Designing an antibody against a GXWXG protein

How can an antibody grip a surface that is both charged and greasy? This site, on a GXWXG protein from Candidatus Kentron sp. FW, consists of helices and a glycine-rich loop, with aspartates and glutamates lying beside aromatic and aliphatic side chains. A binder has to cover the nonpolar parts while making up for the water it strips from the polar ones. All structures and binding effects described here come from computation, not from experiments.

Target sequence: MSEKSVANFIEKCLSGDARQEDIDDFVEQWHEGDGGLPLNEYLGMTETEYSLWVTNPETLSIVIDNHRMVRSTIPRPPVSAIEGKGLRVAV

Starting antibody Fv: VH: DVQLQESGPSLVKPSQTLSLTCSVTGDSVTSGAWSWIRKFPGNRLEYMGFVSRSGSTLYNPSLKSRISITRDTSKNQYYLDLNSVTTEDTATYYCANGELYYWGQGTLVTVSA VL: DIVLTQSPATLSVTPGNSVSLSCRASQSISLDLHWYQQKSHESPRLLIKYTVQLVSGIPSRFSGSGSGTDFTLSINSVETEDFGMYFCQQSYKRPWTFGGGTKLEIK

Predicted structure:
């Protein structure tokens, strides 16, 4: 409760608090920073996403878009017709 | 056009404090992070620590509480103090920026009785 | 601490030939491996960052590859100005560490 995770680069892009062009600023902050995380985790990337981005920087927009698509696929529960038993909406 | 230059004594006696200065030109010492690295005889490099853009510091645990990195924004300099040196601290000392892209020329410090 | 082991310790090459320098990490460091050159009487020079990213101003005959624990610096058609020491450095975990270096010398 008292400890809060700081939003990473990907999360900030999804919320609109950062743009993809800001990634170099985040890398710079990581260089100066707390030293607690590997860079890919600091940015909010899986190892696969990080490898794509490091080897082909053009893939950054795809990485961000994939995170947007995953968030937006959480279904609205029209399945409430079966929710007489309390079943939560699947994602 | 960023340049770094180490200065300080080349000979220090055991148990004394090794004090070095890095003079930065072509950039402000407050616009980035600044590091100290040393190279021992036999080509072993050790990252010692840095002072961040905000003035926070992070040190290699191997140096424990012996190390201090500070800066003086009015002189555009940053400093290394290493306390209680022994002959094992004999090395070439480099200043560098946080990314380790810009390096000074290095200064050999010998610790000897 | 993450140990980086460079091999060979010394590599003798005739100018014009190509070489590869090895760096192995004691644990996975993802792609967070950087290469430096240090010639006699000069400061270290960053050549490649993040395994593969050639630094601006570095000749294209330098390249890097690898991931995880095994990394390679390749120099295509070595030139006389390339002789000197080469170091790898990891930025995956604090404290940052360097390899022991490979000396590239004229055969």
């Amino acid at each position: 409760m008292s400890e809060k995770s700081v939003a990473n680069f990907i999360e900030k892009c999804l919320s609109g608090d950062a743009r993809q062009e800001d990634i170099d600023d985040f890398v710079e902050q990581w260089h100066e920073g707390d030293g607690g995380l590997p860079l890919n985790e600091y940015l909010g990337m899986t190892e696969t996403e990080y490898s794509l981005w490091v080897t082909n920087p053009e893939t950054l927009s795809i990485v961000i878009d994939n995170h947007r698509m995953v968030r937006s696929t959480i279904p609205r529960p029209p399945v409430s017709a079966i929710e007489g038993k309390g079943l939560r909406v699947a994602v | 056009d960023v340049q770094l230059q180490e200065s300080g004594p080349s000979l220090v006696k055991p148990s004394q404090t090794l004090s070095l200065t890095c003079s930065v030109t072509g950039d402000s010492v407050t616009s980035g992070a600044w590091s100290w690295i040393r190279k021992f005889p036999g080509n072993r490099l050790e990252y010692m620590g840095f002072v961040s853009r905000s003035g926070s510091t992070l040190y290699n645990p191997s140096l424990k509480s012996r190390i201090s990195i500070t800066r003086d924004t009015s002189k555009n300099q940053y400093y290394l103090d290493l306390n209680s040196v022994t002959t094992e601290d004999t090395a070439t000392y480099y200043c560098a920026n946080g990314e380790l892209y810009y390096w000074g020329q290095g200064t050999l410090v010998t610790v000897s009785a | 601490d993450i140990v980086l082991t460079q091999s060979p310790a010394t590599l003798s090459v005739t100018p014009g030939n190509s070489v590869s320098l090895s760096c192995r990490a004691s644990q996975s460091i993802s792609l967070d491996l950087h290469w430096y050159q240090q010639k006699s009487h000069e400061s270290p020079r960053l050549l490649i960052k993040y395994t593969v990213q050639l630094v601006s101003g570095i000749p294209s005959r330098f390249s890097g590859s690898g991931s995880g624990t095994d990394f390679t610096l390749s120099i295509n058609s070595v030139e006389t100005e390339d002789f000197g020491m080469y170091f790898c450095q990891q930025s995956y975990k604090r404290p940052w560490t360097f390899g022991g270096g490979t000396k590239l010398e004229i055969k």

Residues are numbered sequentially along VH, VL and the target, without an antibody numbering scheme. Each variant is made from the best design so far and compared with it.

What does VH Glu99Arg do in CDR-H3, where the starting glutamate rests against target His31?

Prediction: The mutation is computed to be favorable and is carried forward. Arginine keeps the His31 contact and forms a salt bridge with target Glu28, which VH Arg53 gives up. The gain probably comes from replacing a negative charge with a positive one beside an acidic helix.

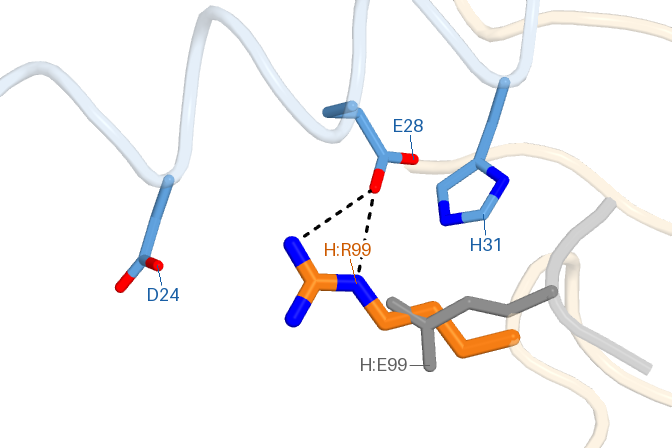
VH Glu99Arg near target Asp24, Glu28 and His31, with the old side chain gray, the new one orange and target residues blue. These views use one predicted model apiece and draw its polar contacts as dashes; only those that persist from model to model count as bonds in the text.

In CDR-L1, VL Asp32 lies against target Tyr50 and hydrogen-bonds to it. How does VL Asp32Trp fare?

Prediction: Binding is predicted to diminish sharply, so aspartate stays. The variant has no reliable pose from which to read contacts. A bulky ring may be a poor substitute for a small hydrogen-bond acceptor here.

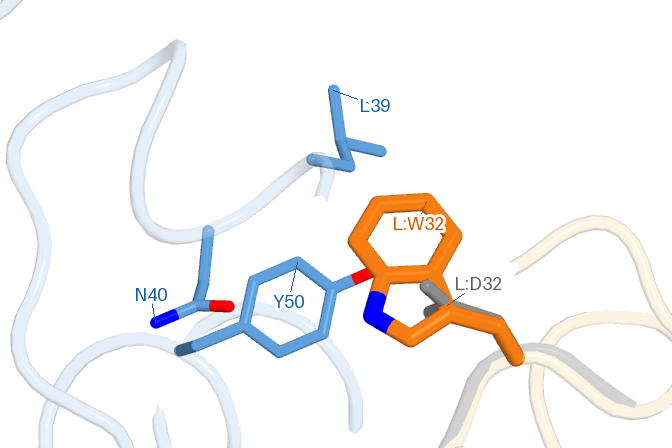
VL Asp32Trp, laid onto the earlier design's pose, with target Leu39, Asn40 and Tyr50.

Next door, VL Leu31 touches target Ser51 and Val54. What follows from VL Leu31Met?

Prediction: This variant is superior by the score and becomes the best design so far. Methionine touches the same residues, but other contacts rearrange. VH Ser52 gains a hydrogen bond to target Asp34, and VH Arg53 a backbone bond to target Glu32. Meanwhile VH Phe50 leaves Glu32, and VL Arg94 and VL Trp96 lose hold of target His31. A flexible, unbranched side chain may let the antibody settle differently, though the contacts give no clear cause.

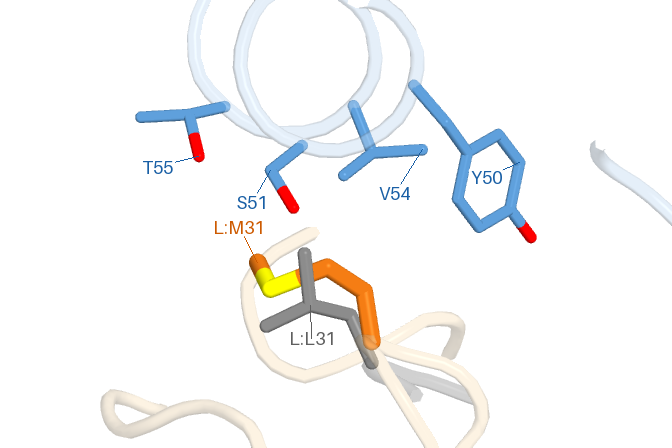
VL Leu31Met beside target Tyr50, Ser51, Val54 and Thr55.

VL Val52, in CDR-L2, sits against target Val54. What is the effect of VL Val52Thr, which keeps the shape but swaps a methyl for a hydroxyl?

Prediction: The swap is predicted to impair binding severely and is dropped. Threonine only grazes target Val54 and Thr55. A polar group probably sits badly against a nonpolar neighbor.

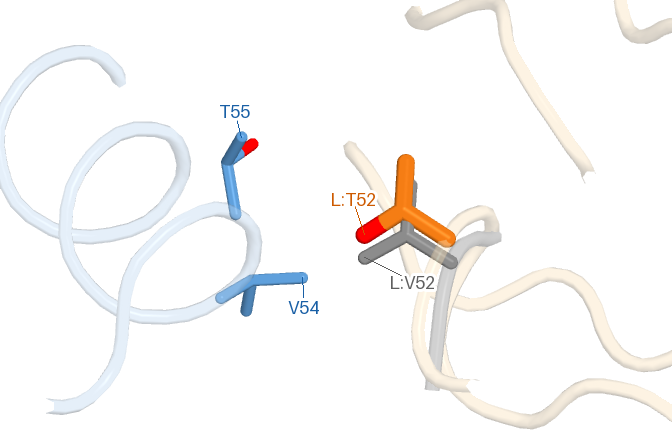
VL Val52Thr with target Val54 and Thr55.

VH Gly32, in CDR-H1, scarcely reaches target Glu32. What happens with VH Gly32Lys?

Prediction: The variant is about level by the score, and glycine is retained. Lysine leans on Glu32, and the backbone of VH Ala33 hydrogen-bonds to that glutamate, but VH Arg53 loses its salt bridge to it. The gains and the loss may cancel.

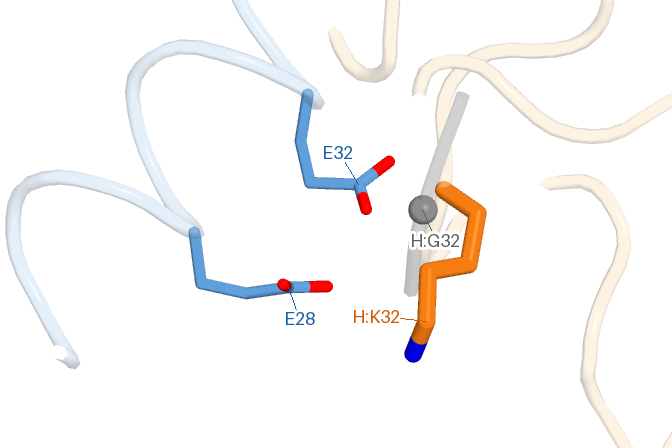
VH Gly32Lys near target Glu28 and Glu32.

In the best design so far, the steady contact of VH Arg99 is with target His31. How does VH Arg99Tyr compare?

Prediction: Tyrosine is computed to be unfavorable and is not kept. It still touches His31, while VL Tyr92 loses a hydrogen bond to target Glu47. The missing positive charge near the target's acids is a likely cause.

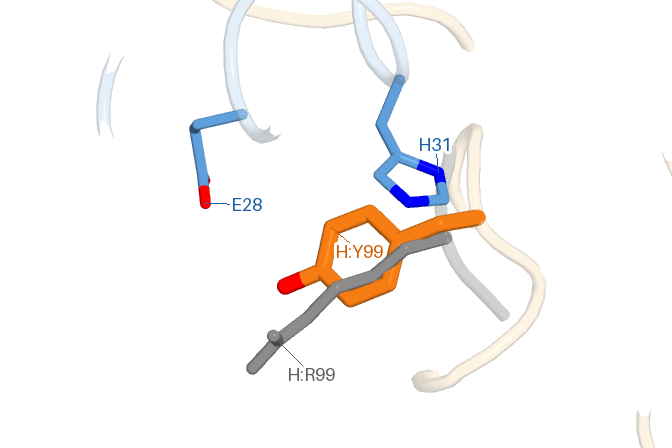
VH Arg99Tyr beside target Glu28 and His31.

VH Ser31 just brushes target Glu32. What comes of VH Ser31Asn?

Prediction: Predicted binding is essentially unchanged, so serine stays. Asparagine finds no lasting partner. VH Ser52 loses target Asp34 and VH Arg53 loses its backbone bond, while VH Leu58 picks up Asp34 and VL Tyr50 reaches target Val54. This edge position seems to contribute little.

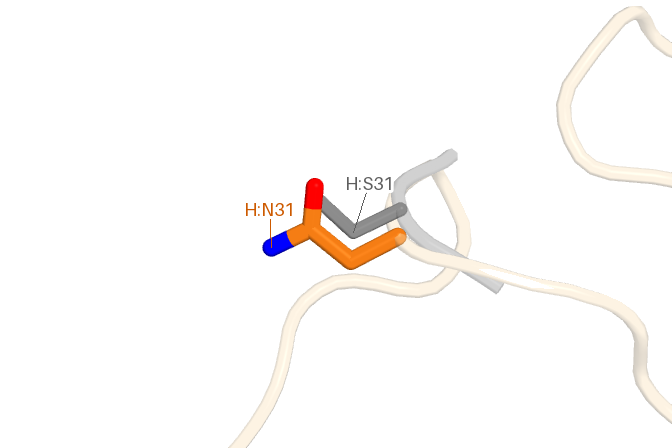
VH Ser31Asn, with the old binder laid onto the new pose and no target residue close enough to draw.

VL Tyr50, in CDR-L2, hydrogen-bonds to target His31 and covers target Leu39. Where does VL Tyr50Ile lead?

Prediction: This mutation is predicted to diminish binding and is set aside. Isoleucine makes neither contact and meets target Val54 instead. The pose shifts, and the CDR-H2 contacts rearrange. A short aliphatic side chain probably cannot span the space that the ring and its hydroxyl fill.

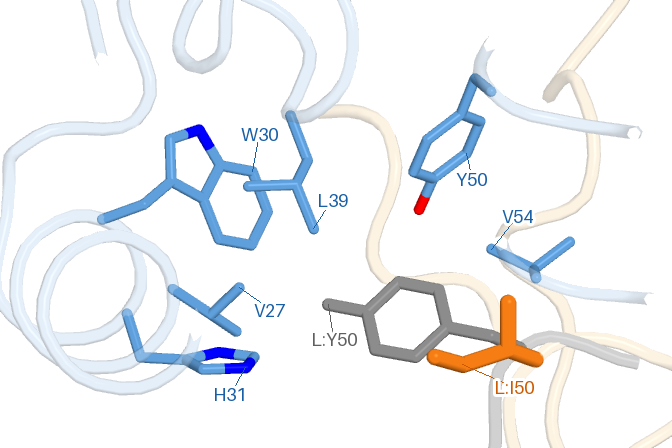
VL Tyr50Ile among target Val27, Trp30, His31, Leu39, Tyr50 and Val54.

What about VL Val52Ile, which adds a carbon to the valine resting on target Val54?

Prediction: Isoleucine is inferior by the score, and valine remains. The larger side chain touches target Thr55 as well as Val54, but VH Ser52 loses target Asp34 and VH Arg53 loses its backbone bond to target Glu32. Taken with the threonine result, this suggests that the position needs to be both nonpolar and small.

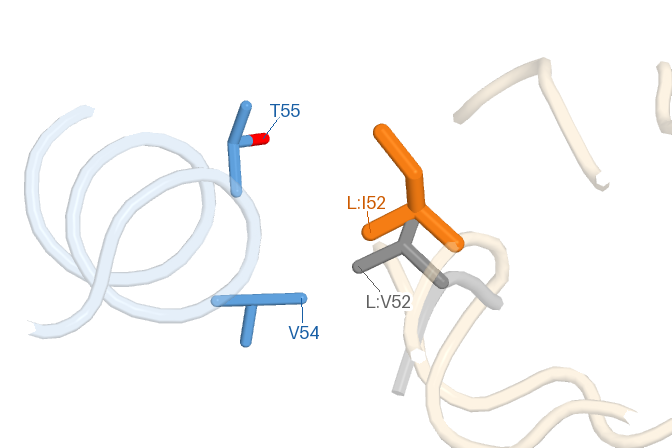
VL Val52Ile with target Val54 and Thr55.

VH Arg99Leu replaces the arginine against target His31 with a purely nonpolar side chain. What results?

Prediction: Leucine is predicted to impair binding and is discarded. The His31 contact survives, and in CDR-H2 hydrogen bonds give way to packing against target Glu32 and Asp34. As with tyrosine, touching His31 without a positive charge appears insufficient.

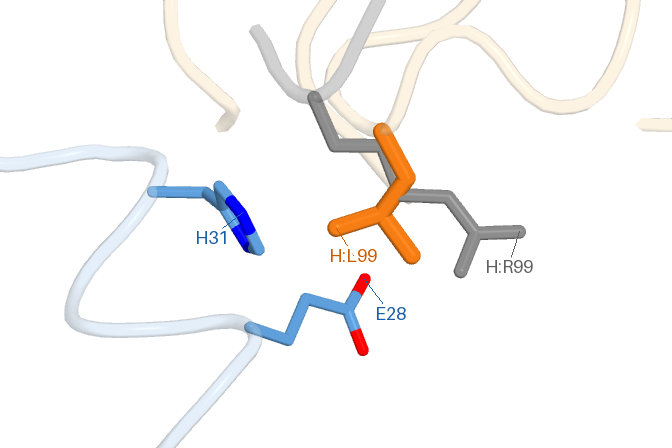
VH Arg99Leu beside target Glu28 and His31.

VL Asp32Leu puts a side chain of similar size in place of the aspartate bonded to target Tyr50. How does it do?

Prediction: The mutation is computed to be strongly unfavorable and is not adopted. Again no dependable pose emerges. Since leucine fares as poorly as tryptophan, bulk alone is an unlikely explanation, and the carboxylate's hydrogen bond probably matters.

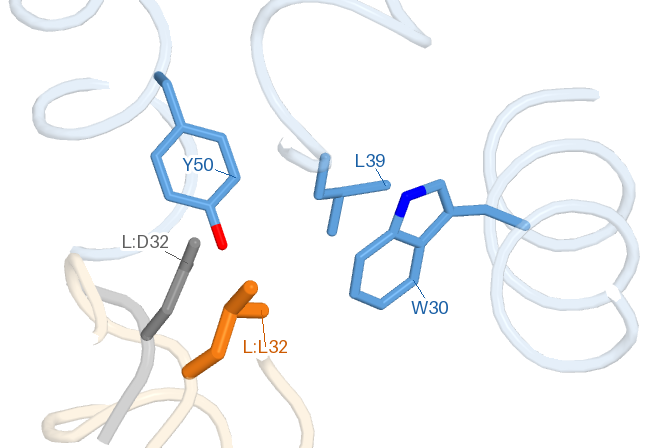
VL Asp32Leu with target Trp30, Leu39 and Tyr50.

VH Arg53, in CDR-H2, holds target Glu32 through packing, a salt bridge and a backbone hydrogen bond. What does VH Arg53Tyr change?

Prediction: Binding is predicted to diminish, so arginine stays. Tyrosine keeps only the packing, and VL Tyr92 loses its bond to target Glu47. A neutral ring can cover the glutamate but cannot balance its charge, which may explain the loss.

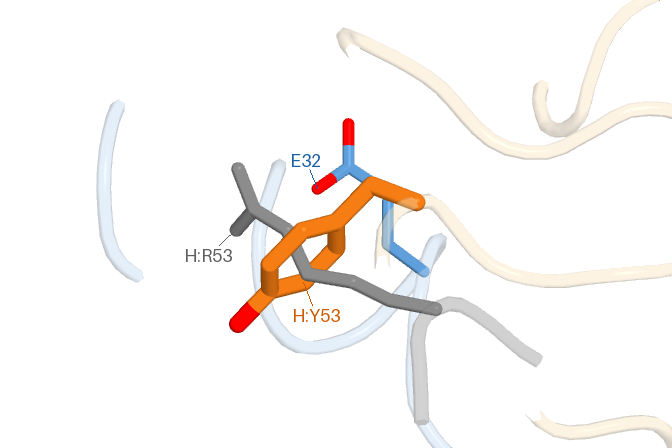
VH Arg53Tyr against target Glu32.

In CDR-L3, VL Trp96 lies against target Trp30. What is the outcome of VL Trp96Phe?

Prediction: Phenylalanine is predicted to boost binding greatly and joins the best design so far. It touches both target Trp30 and His31. VH Arg99 now hydrogen-bonds to the backbone of target Asp24, while VH Phe50 meets target Glu32 and VH Leu58 meets target Asp34. VH Ser52 loses Asp34, and the backbone-to-backbone bond of VH Arg53 goes. The smaller ring may let the target helix seat more snugly between VH and VL.

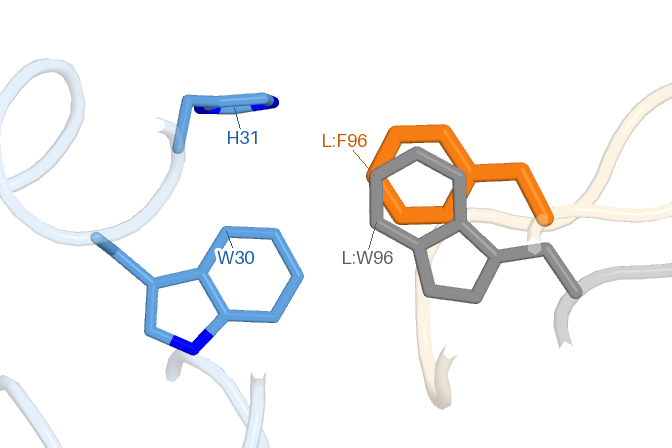
VL Trp96Phe with target Trp30 and His31.

VL Val55 has no consistent contact with the target. What does VL Val55Glu bring?

Prediction: The mutation is computed to be neutral, and valine is kept. Glutamate makes no stable contact either, so its charge is probably too far from the target to matter.

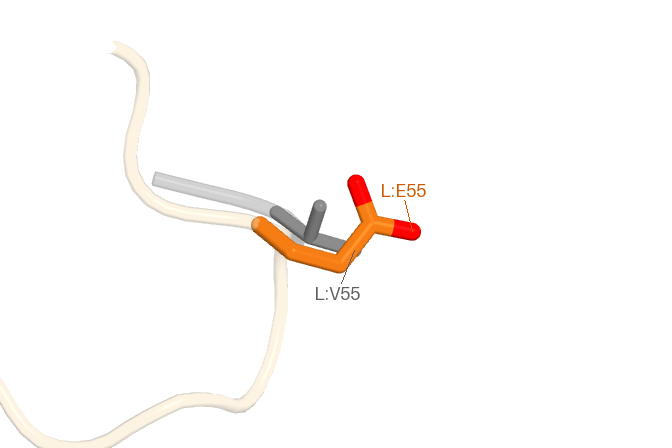
VL Val55Glu, with no target residue close enough to draw.

With VL Phe96 in place, VH Arg53 still touches target Glu32, with a salt bridge and a backbone hydrogen bond. How does VH Arg53Tyr behave in this setting?

Prediction: Here it is far inferior by the score and is again left out. Tyrosine merely rests on Glu32. The contacts of VH Phe50 and VH Leu58 disappear, as does the bond from VH Arg99 to the target Asp24 backbone. New VL contacts with target Trp30 and His31 do not compensate. The salt bridge may help anchor the whole VH side.

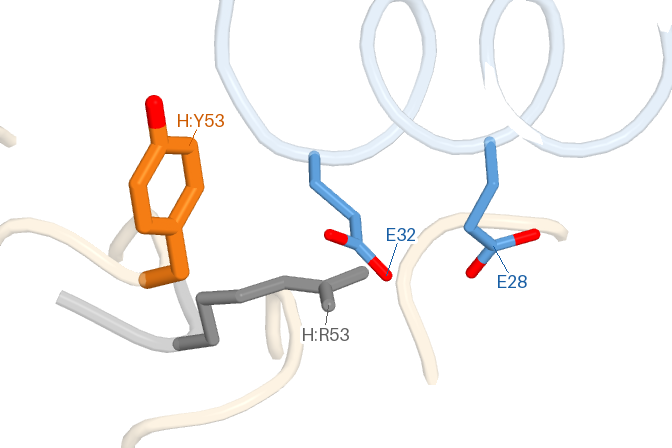
VH Arg53Tyr near target Glu28 and Glu32.

VH Arg99 now forms salt bridges with target Asp24 and Glu28, bonds to the Asp24 backbone, and touches target Val27 and His31. What happens with VH Arg99Lys?

Prediction: The two are roughly equal by the score, and arginine is retained. Lysine keeps the Glu28 salt bridge and the His31 contact but loses Asp24 and Val27, and VH Arg53 packs less against target Glu32. This suggests that the charge matters more than arginine's extra contacts.

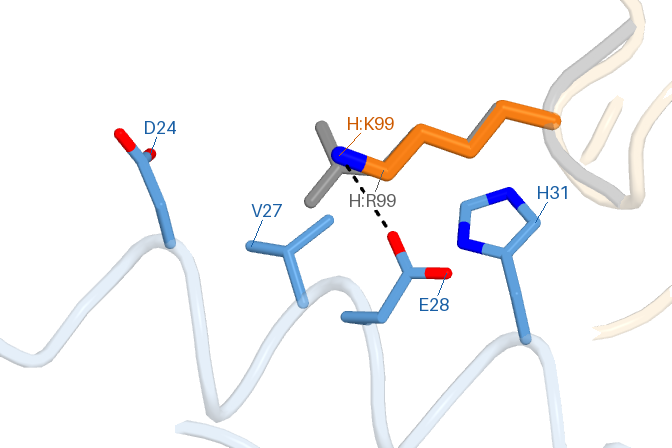
VH Arg99Lys with target Asp24, Val27, Glu28 and His31.

VL Arg94, in CDR-L3, hydrogen-bonds to the backbone of target His31 and lies against target Gly35. How does VL Arg94Tyr turn out?

Prediction: It is predicted to impair binding heavily and is dropped. Tyrosine keeps the Gly35 contact but not the hydrogen bond. VH Phe50 and VH Leu58 lose their contacts and VH Arg99 its backbone bond, despite gains elsewhere. Arginine's flexible, positive side chain probably suits the exposed backbone and nearby acids better than a rigid ring.

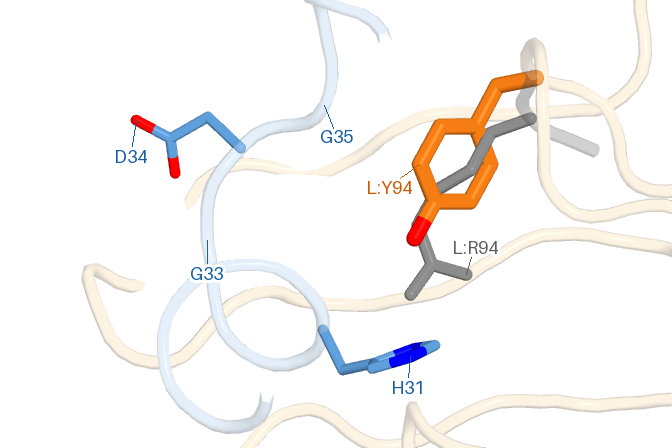
VL Arg94Tyr beside target His31, Gly33, Asp34 and Gly35.

VH Arg99Glu restores the starting residue where arginine engages target Asp24, Val27, Glu28 and His31. What is its effect now?

Prediction: The reversal is computed to be highly unfavorable, so arginine stays. Glutamate keeps only the His31 contact, and VL Phe96 loses its own contact with that histidine. Repulsion from Asp24 and Glu28 is the likely reason, fitting the order seen at this position: positive first, then neutral, then negative.

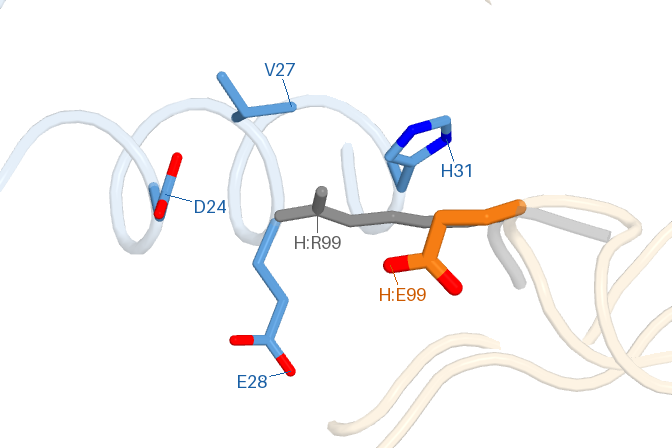
VH Arg99Glu with target Asp24, Val27, Glu28 and His31.

The best design overall carries VH Glu99Arg + VL Leu31Met + VL Trp96Phe. It is predicted to bind far better than the starting antibody, and its interface is modelled with confidence.

Final design: VH: DVQLQESGPSLVKPSQTLSLTCSVTGDSVTSGAWSWIRKFPGNRLEYMGFVSRSGSTLYNPSLKSRISITRDTSKNQYYLDLNSVTTEDTATYYCANGRLYYWGQGTLVTVSA VL: DIVLTQSPATLSVTPGNSVSLSCRASQSISMDLHWYQQKSHESPRLLIKYTVQLVSGIPSRFSGSGSGTDFTLSINSVETEDFGMYFCQQSYKRPFTFGGGTKLEIK

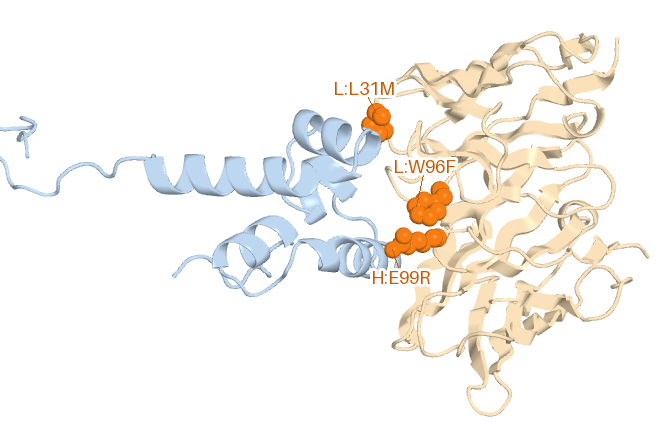
The whole final complex, with the target pale blue, the binder pale orange and the side chains that differ from the start as orange spheres.

What does this target want from a binder? Along its acidic helix, the predictions favor well-placed positive charges: arginine or lysine at VH 99 facing target Glu28, arginine at VH 53 for target Glu32, and arginine at VL 94 by the target His31 backbone. Adding lysine at VH 32 brings no further predicted gain.

For the remaining surface, they favor a close fit over sheer size. That means phenylalanine at VL 96 against target Trp30 and His31, tyrosine at VL 50 over target Leu39, and methionine at VL 31 and valine at VL 52 around target Val54. Aspartate at VL 32 supplies a polar partner for target Tyr50.

The predictions argue against neutral or acidic residues at VH 99, tyrosine at VH 53 or VL 94, hydrophobic replacements at VL 32, a shorter aliphatic side chain at VL 50, and a polar or larger one at VL 52. The mutations tried at VH 31 and VL 55, away from the main contacts, make little computed difference.